# Substitutions in an antibody Fv against a Desulfuromonadales carrier domain

The starting design was an antibody Fv modelled against a carrier domain-containing protein from Desulfuromonadales.

Target sequence: MDLIDEMKEILLKVGVEESVVKELSQYLPLAGHVLDSMAYTEFMVALEERYGIKLLDPEAAFIKSLSDIKKEILEKRS

Starting design: VH: QVQLVESGGGVVQPGRSLRLSCAASGFTFSKYGMHWVRQAPGKGLEWVAVMYYDGGDKDYVDSVKGRFTISRDNSKNTLYLQMNRLRAEDTAVYYCARDAISYDPDILAWIAVGLDVWGQGTTVTVSS VL: DIQMTQSPSSLSASVGDRVTITCRASQGIGINVGWYQQKPGKAPKRLIYAASNLASGVPSRFSGSGSGTEFTLTISSVQPEDFVTYYCLQIYFYPFTFGGGTKVEIK

Co-folded model of the target and the binder:
Amino acid sequence: MDLIDEMKEILLKVGVEESVVKELSQYLPLAGHVLDSMAYTEFMVALEERYGIKLLDPEAAFIKSLSDIKKEILEKRS
Amino acid sequence: QVQLVESGGGVVQPGRSLRLSCAASGFTFSKYGMHWVRQAPGKGLEWVAVMYYDGGDKDYVDSVKGRFTISRDNSKNTLYLQMNRLRAEDTAVYYCARDAISYDPDILAWIAVGLDVWGQGTTVTVSS
Amino acid sequence: DIQMTQSPSSLSASVGDRVTITCRASQGIGINVGWYQQKPGKAPKRLIYAASNLASGVPSRFSGSGSGTEFTLTISSVQPEDFVTYYCLQIYFYPFTFGGGTKVEIK
């Protein structure tokens, strides 16, 4: 039920170290910080598959933290 | 011209409060994360806090959590730092700084560009 | 928290010398390091971002390199205005942390 925790599990799958995931602020933009371009794309594809929604958008990618993605998932499921 | 101007510093006794302001001009303020960075006399730089985009995304260095509150008013192009229960170790020059993430089309990647614009700072002195 | 260990804390150089400053991160941080110059009484100025990218308006004698845990700022031929203090900054995740600084002094 906690979307932040679910997304953190997927971060582990795309190769982010467990110690980083544990300390990761939900408010940090992911692209360009903890995720390089390959890991970011893998992460967003995994989220799209899990939640059945579209998330990849080149113009919006630079501002997305876990908190931003959570809001988008909740909005698109409603 | 891109510019950041801090104000609100002063001399206060321990336990008192101050509110710092950072006025921004020359860029679309609402598109940028904004940071506070401080420098104690004769010491190095210390990151203090960030307020991202919409005013809801924020974080702090542990030593100020619960005492300092970062905020922004995008309609006024202004970043704030409310500092409560000030301690002697909070004595420093306080800078505001702008941060952004940039897309590099040559490598098709997002990269962090760091703190690219800084104000000149405002001085906070906490002494009895 | 990520510690950034910057070395040396100070160095002496003559005009024209090659100067190298190093930062080591306590964990892998990719290329998420910037280098900043600070003149006495002034705000820091960004020199390098993403480990190796030269910021706009910064002279080409400055360069950066490294990835993972070790990062280097190089000044290929030190000029009189370069005898000031330099800091690295990691921006991999919060809290962002600076190195301890390197003061470059005229010999």
């Amino acid at each position: 039920m906690d979307l932040i925790d679910e997304m953190k599990e997927i971060l582990l799958k795309v190769g982010v170290e467990e110690s980083v995931v544990k300390e990761l602020s939900q408010y940090l933009p992911l692209a360009g910080h903890v995720l390089d371009s390959m890991a970011y794309t893998e992460f967003m594809v995994a989220l799209e598959e899990r939640y059945g929604i579209k998330l990849l958008d080149p113009e919006a990618a630079f501002i997305k933290s876990l908190s931003d993605i959570k809001k988008e998932i909740l909005e698109k499921r409603s | 011209q891109v510019q950041l101007v801090e104000s609100g510093g002063g001399v206060v006794q321990p336990g008192r409060s101050l509110r710092l302001s950072c006025a921004a001009s020359g860029f679309t303020f609402s598109k940028y994360g904004m940071h506070w960075v401080r420098q104690a006399p004769g010491k190095g730089l210390e990151w203090v806090a960030v307020m991202y985009y919409d005013g809801g995304d924020k974080d702090y260095v542990d030593s100020v959590k619960g005492r300092f509150t970062i905020s922004r008013d995008n309609s006024k192009n202004t970043l704030y730092l409310q500092m409560n229960r000030l301690r002697a170790e909070d004595t420093a020059v306080y800078y505001c700084a702008r941060d952004a993430i940039s897309y590099d089309p040559d490598i098709l990647a997002w990269i962090a560009v760091g703190l690219d614009v800084w104000g000149q700072g405002t001085t906070v002195t906490v002494s009895s | 928290d990520i510690q950034m260990t910057q070395s040396p804390s100070s160095l002496s150089a003559s005009v024209g010398d090659r100067v190298t400053i190093t930062c080591r991160a306590s964990q892998g941080i990719g290329i998420n390091v910037g280098w900043y110059q600070q003149k006495p009484g002034k705000a820091p100025k960004r020199l390098i971002y993403a480990a190796s990218n030269l910021a706009s308006g910064v002279p080409s004698r400055f360069s950066g390199s490294g990835s993972g845990t070790e990062f280097t700022l190089t000044i290929s031929s030190v000029q009189p205005e370069d005898f000031v203090t330099y800091y690295c900054l990691q921006i991999y995740f919060y809290p962002f942390t600076f190195g301890g600084g390197t003061k470059v002094e005229i010999k």

All structures were computer-generated, and binding effects were predicted from them rather than measured. HC and LC mark the heavy and light chains, each numbered sequentially.

LC CDR3 lay across target Val20, Leu28, His33 and Val34. HC CDR2 sat against target Ser25, Tyr27 and Pro29, while HC CDR3 reached target Gly32, His33 and Ala61. Each candidate was compared with the parent sequence, meaning the best design so far.

## HC Lys58 to Arg, LC Tyr92 to Glu

Predicted binding by this variant fell far short of the parent sequence's. HC Lys58 had only grazed target Tyr27, but LC Tyr92 had covered target Val20, His33 and Val34. No reliable pose emerged, possibly because a carboxylate suits that largely nonpolar patch poorly.

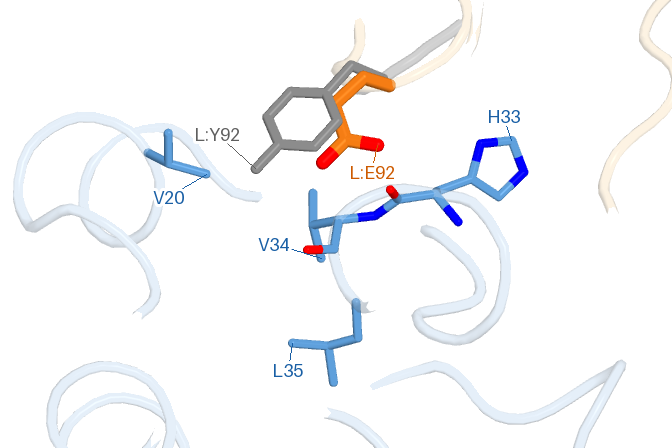
LC Tyr92 to Glu, overlaid on the parent pose near target Val20, His33 and Val34, with the old side chain gray, the new orange and the target blue. Here and below, any dashes link polar atoms that lie close in one sampled model; some don't hold up in repeat predictions, and the text doesn't count them.

## HC Asp59 to Ser, LC Tyr92 to Glu

With these substitutions, computed binding was sharply down. HC Asp59 had hydrogen-bonded to target Ser25, and the candidate could not be placed confidently. The recurrence of LC Glu92 cast suspicion on it without isolating it.

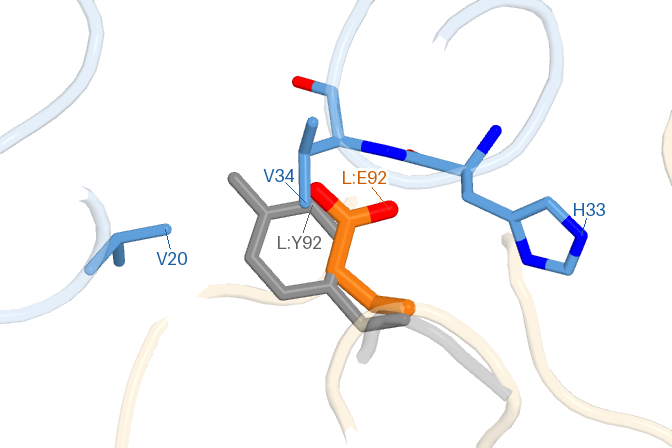
LC Tyr92 to Glu, overlaid on the parent pose beside target Val20, His33 and Val34.

## HC Ile101 to His, LC Ile91 to Val

The model suggested that this pair greatly hindered recognition. HC Ile101 had skimmed target Phe62, while LC Ile91 had held target His33 through packing and a backbone hydrogen bond. The shorter valine or more polar histidine may have fitted less well, but the pose was uncertain.

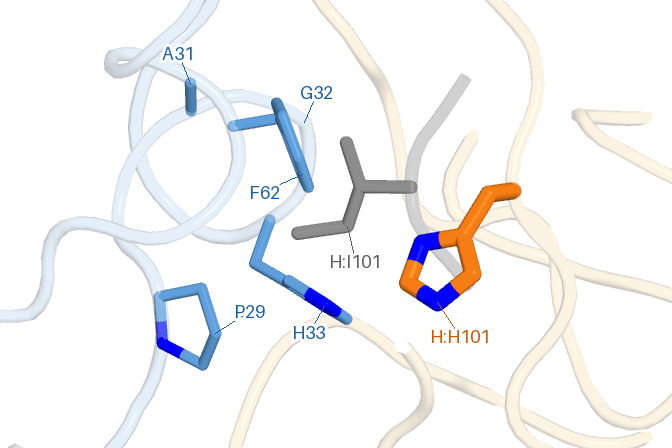
HC Ile101 to His, overlaid on the parent pose near target His33 and Phe62.

## HC Gly56 to Ile, HC Ile111 to Thr, LC Tyr92 to Asn

This candidate's predicted binding trailed far behind the parent sequence's. The original HC residues had only brushed target Tyr27 and Gly32. No dependable pose formed, perhaps because a small, polar asparagine could not replace the LC Tyr92 ring against the target's valines.

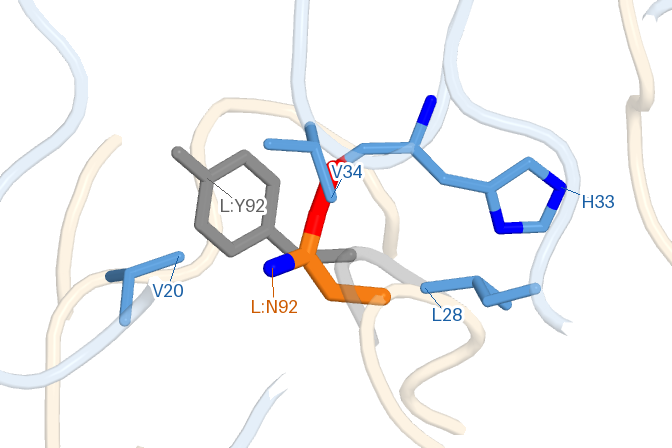
LC Tyr92 to Asn, with target Val20, Leu28, His33 and Val34.

## HC Leu108 to Ala, LC Tyr92 to His

These substitutions sent modelled binding steeply down. HC Leu108 had made no consistent contact, so the smaller, more polar ring at LC 92 was the likelier cause, although the new contacts were unresolved.

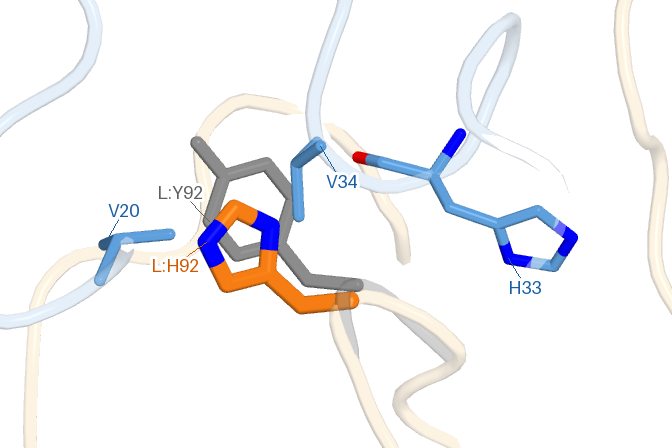
LC Tyr92 to His, with target Val20, His33 and Val34.

## HC Ile111 to Leu, LC Phe96 to Tyr

The model indicated that this pair severely impaired recognition. HC Ile111 had made little contact, whereas LC Phe96 had rested on target Leu28 and His33. An added hydroxyl may have been hard to accommodate there, but no trustworthy pose was available to check.

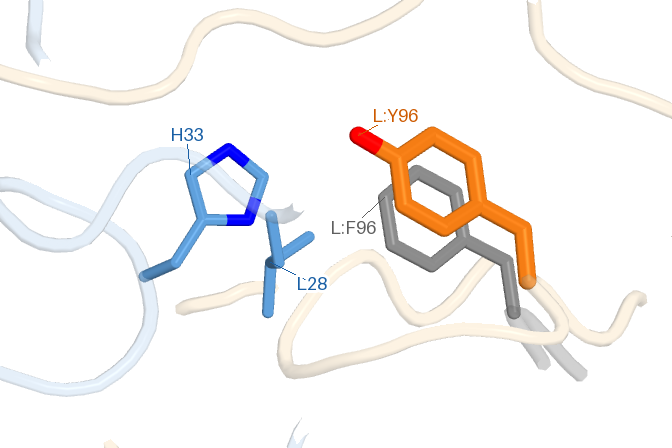
LC Phe96 to Tyr, with target Leu28 and His33.

## HC Tyr52 to Gly, HC Ile111 to Ser, LC Phe93 to Leu

Predicted binding by this variant far surpassed that of the parent sequence, until then still the starting design. HC Gly52 gave up the tyrosine's packing on target Pro29. HC Ser111 packed against target Ala31 and hydrogen-bonded to the backbone of target Gly32, a residue isoleucine had merely grazed. LC Leu93 kept target Val20 and Val34 and added Leu24, suggesting that a branched aliphatic side chain fitted this patch well.

Elsewhere, HC Ile107 gained packing on target Tyr40, and LC Tyr94 lost its packing on target Ser25. No substitution could be credited alone, and all three were carried forward.

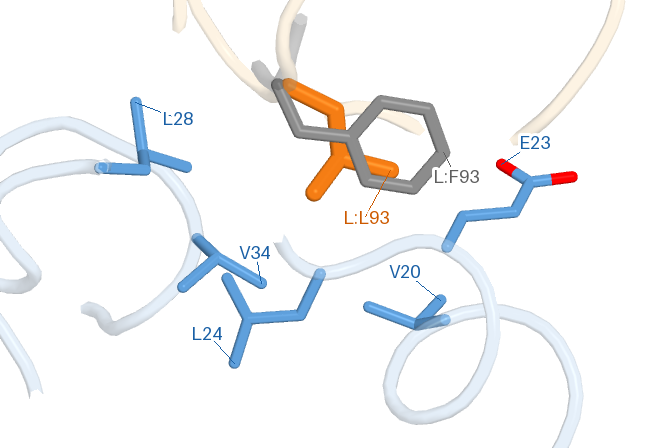
LC Phe93 to Leu, with target Val20, Leu24 and Val34.

## LC Gln27 to Ala, LC Tyr92 to Phe, LC Tyr94 to Arg

With this trio, computed binding dropped far below the new parent sequence's. LC Gln27 had been peripheral, but LC Tyr92 had engaged target Val20 and Val34, and LC Tyr94 had covered target Leu28. The pose was uncertain. Charge beside that leucine was a plausible problem, though the lost hydroxyl at LC 92 could also have mattered.

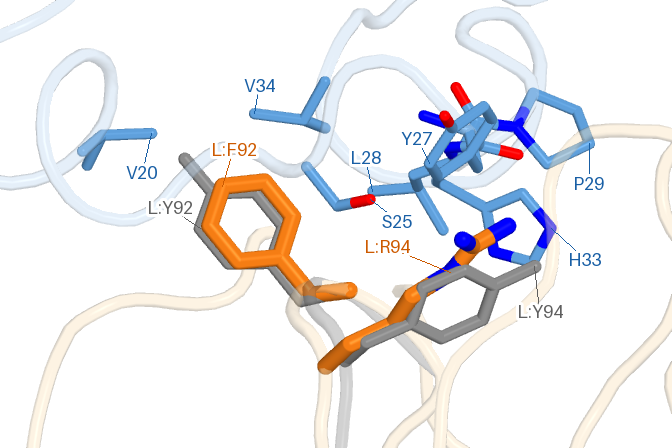
LC Tyr92 to Phe and Tyr94 to Arg, overlaid on the parent pose near target Val20, Leu28 and Val34.

## HC Asp57 to Glu, LC Ile91 to Arg, LC Tyr94 to Arg

The model suggested that these substitutions strongly hindered recognition. HC Asp57 had packed on target Tyr27 and hydrogen-bonded to Ser65, close to the target's like-charged Asp68. Glutamate retained that charge, while long, charged arginines replaced the residues against target His33 and Leu28. Any of these might explain why no convincing pose appeared.

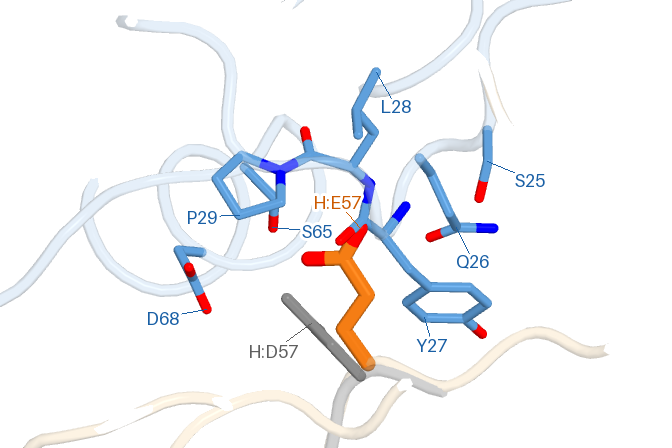
HC Asp57 to Glu, overlaid on the parent pose near target Tyr27, Ser65 and Asp68.

## HC Ala112 to Ser, LC Leu93 to Thr

This variant's expected binding lagged far behind the parent sequence's. HC Ser112 kept the backbone bond to target Ala31 and added a hydrogen bond to His33, but stopped packing on Gly32. LC Thr93 only skimmed the hydrophobic patch that leucine had covered, and LC Phe96 lost its packing on target Leu28. The new hydrogen bond apparently could not repay those losses.

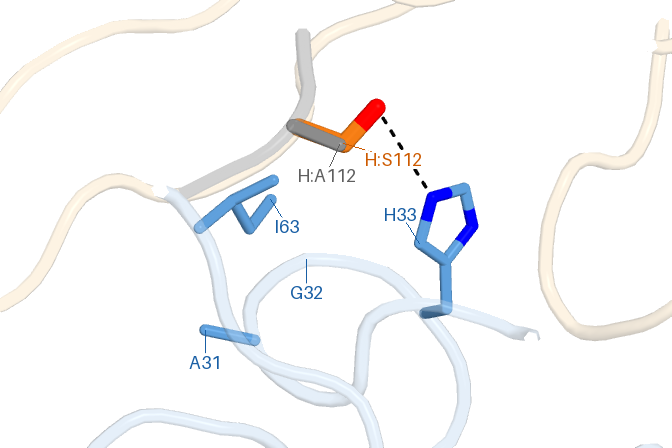
HC Ala112 to Ser, with target Ala31, Gly32 and His33.

## HC Leu108 to Ile, LC Tyr94 to Met

This pair brought predicted binding sharply down. In the parent sequence, HC Leu108 now lay against target Leu56, Asp57 and Pro58, with LC Tyr94 on target Leu28. Both replacements were hydrophobic, yet no reliable pose resulted, hinting that shape mattered too.

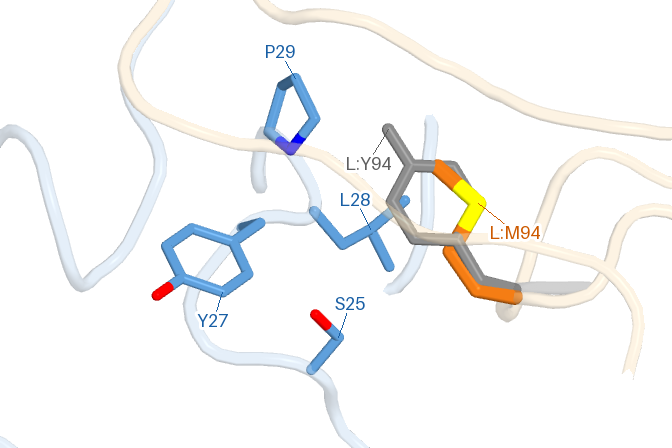
LC Tyr94 to Met, overlaid on the parent pose near target Ser25 and Leu28.

## HC Trp110 to Leu, LC Tyr94 to Asn

According to the model, these substitutions greatly weakened recognition. HC Trp110 had spanned target Ala61, Phe62 and Ile63 and hydrogen-bonded to the Ala60 backbone. Leucine probably could not cover as much, and asparagine was an unlikely partner for target Leu28, but the new contacts remained undetermined.

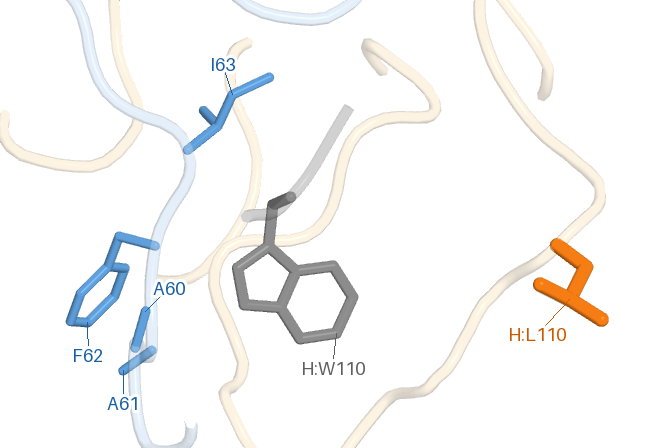
HC Trp110 to Leu, overlaid on the parent pose beside target Ala60 through Ile63.

## HC Gly56 to Ala, HC Ser111 to Arg

Predicted binding by this candidate surpassed that of the parent sequence. HC Arg111 traded serine's hydrogen bond to target Gly32 for one to Ser37, and packed on target Ala31 and Gly32. Its long stem and polar tip plausibly allowed both roles. HC Ala56 merely brushed target Lys71, where glycine had brushed Tyr27. The effects were not separated, and both substitutions were carried forward.

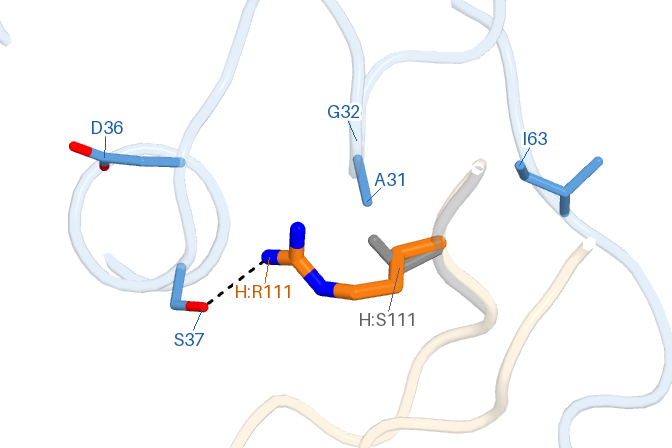
HC Ser111 to Arg, with target Ala31, Gly32, Asp36 and Ser37.

## HC Tyr53 to Gln, HC Tyr103 to Asn

With both tyrosines replaced, computed binding was far below the updated parent sequence's. HC Tyr53 had packed on target Phe62 and Asp68 and hydrogen-bonded to the latter, whereas glutamine scarcely reached target Ile63. HC Asn103 lost the bond to the target's Pro58 backbone. LC Tyr92 and Phe96 also lost contacts, suggesting that the disturbance spread.

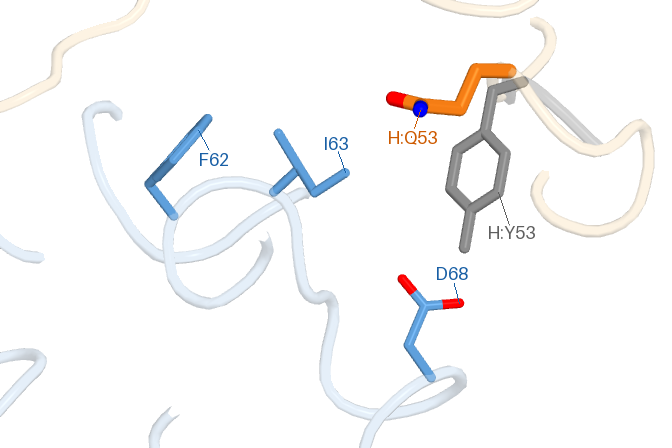
HC Tyr53 to Gln, with target Phe62, Ile63 and Asp68.

## HC Tyr103 to Glu, HC Leu108 to Met

The model suggested that this pair badly hindered recognition. Neither new residue kept a steady hold on the target's Leu56 to Pro58 stretch. The pose shifted, taking HC Ile107 off target Ser37 and Tyr40, and HC Ala109 off Tyr40. Repulsion between the glutamate and target Asp57 may have contributed.

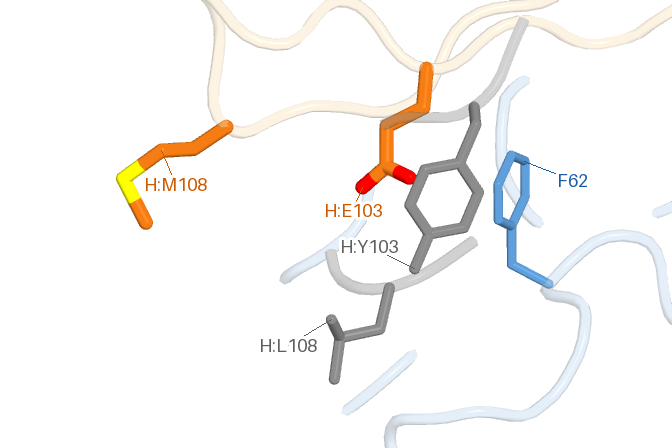
HC Tyr103 to Glu and Leu108 to Met near target Phe62, with the old binder overlaid on the new pose.

## What the predictions favored

The best design carried HC Tyr52 to Gly, HC Gly56 to Ala, HC Ile111 to Arg (by way of Ser) and LC Phe93 to Leu. Its interface was confidently modelled, and its predicted binding was far better than the starting design's.

Final design: VH: QVQLVESGGGVVQPGRSLRLSCAASGFTFSKYGMHWVRQAPGKGLEWVAVMGYDGADKDYVDSVKGRFTISRDNSKNTLYLQMNRLRAEDTAVYYCARDAISYDPDILAWRAVGLDVWGQGTTVTVSS VL: DIQMTQSPSSLSASVGDRVTITCRASQGIGINVGWYQQKPGKAPKRLIYAASNLASGVPSRFSGSGSGTEFTLTISSVQPEDFVTYYCLQIYLYPFTFGGGTKVEIK

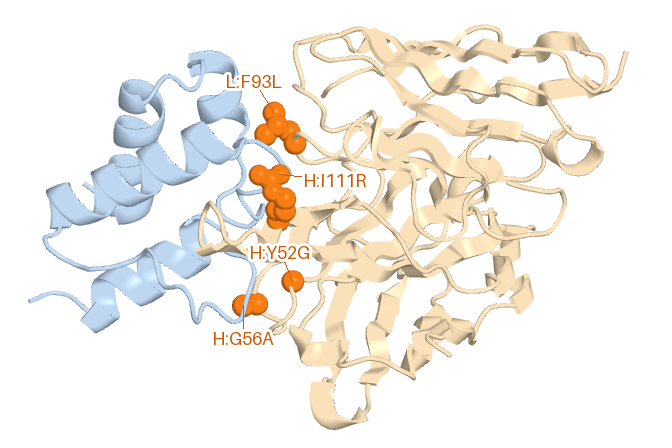
The final complex, with the target pale blue, the binder pale orange and side chains that differ from the start as orange spheres.

The predictions favored hydrophobic and aromatic cover over target Val20, Leu24, Leu28, His33 and Val34, supplied by LC Ile91, Tyr92, Leu93, Tyr94 and Phe96. Along target Leu56 to Asp68, they favored hydrogen-bonding aromatics at HC 53, 103 and 110, plus leucine at HC 108. Near target Ala31 and Gly32, both improvements included a hydrogen-bond donor at HC 111, next to the small HC Ala112.

They disfavored candidates that put charged or small polar residues into LC CDR3 or removed those HC aromatics, and even conservative swaps at packed positions fared poorly. Because substitutions always came in groups, these preferences remained inferences.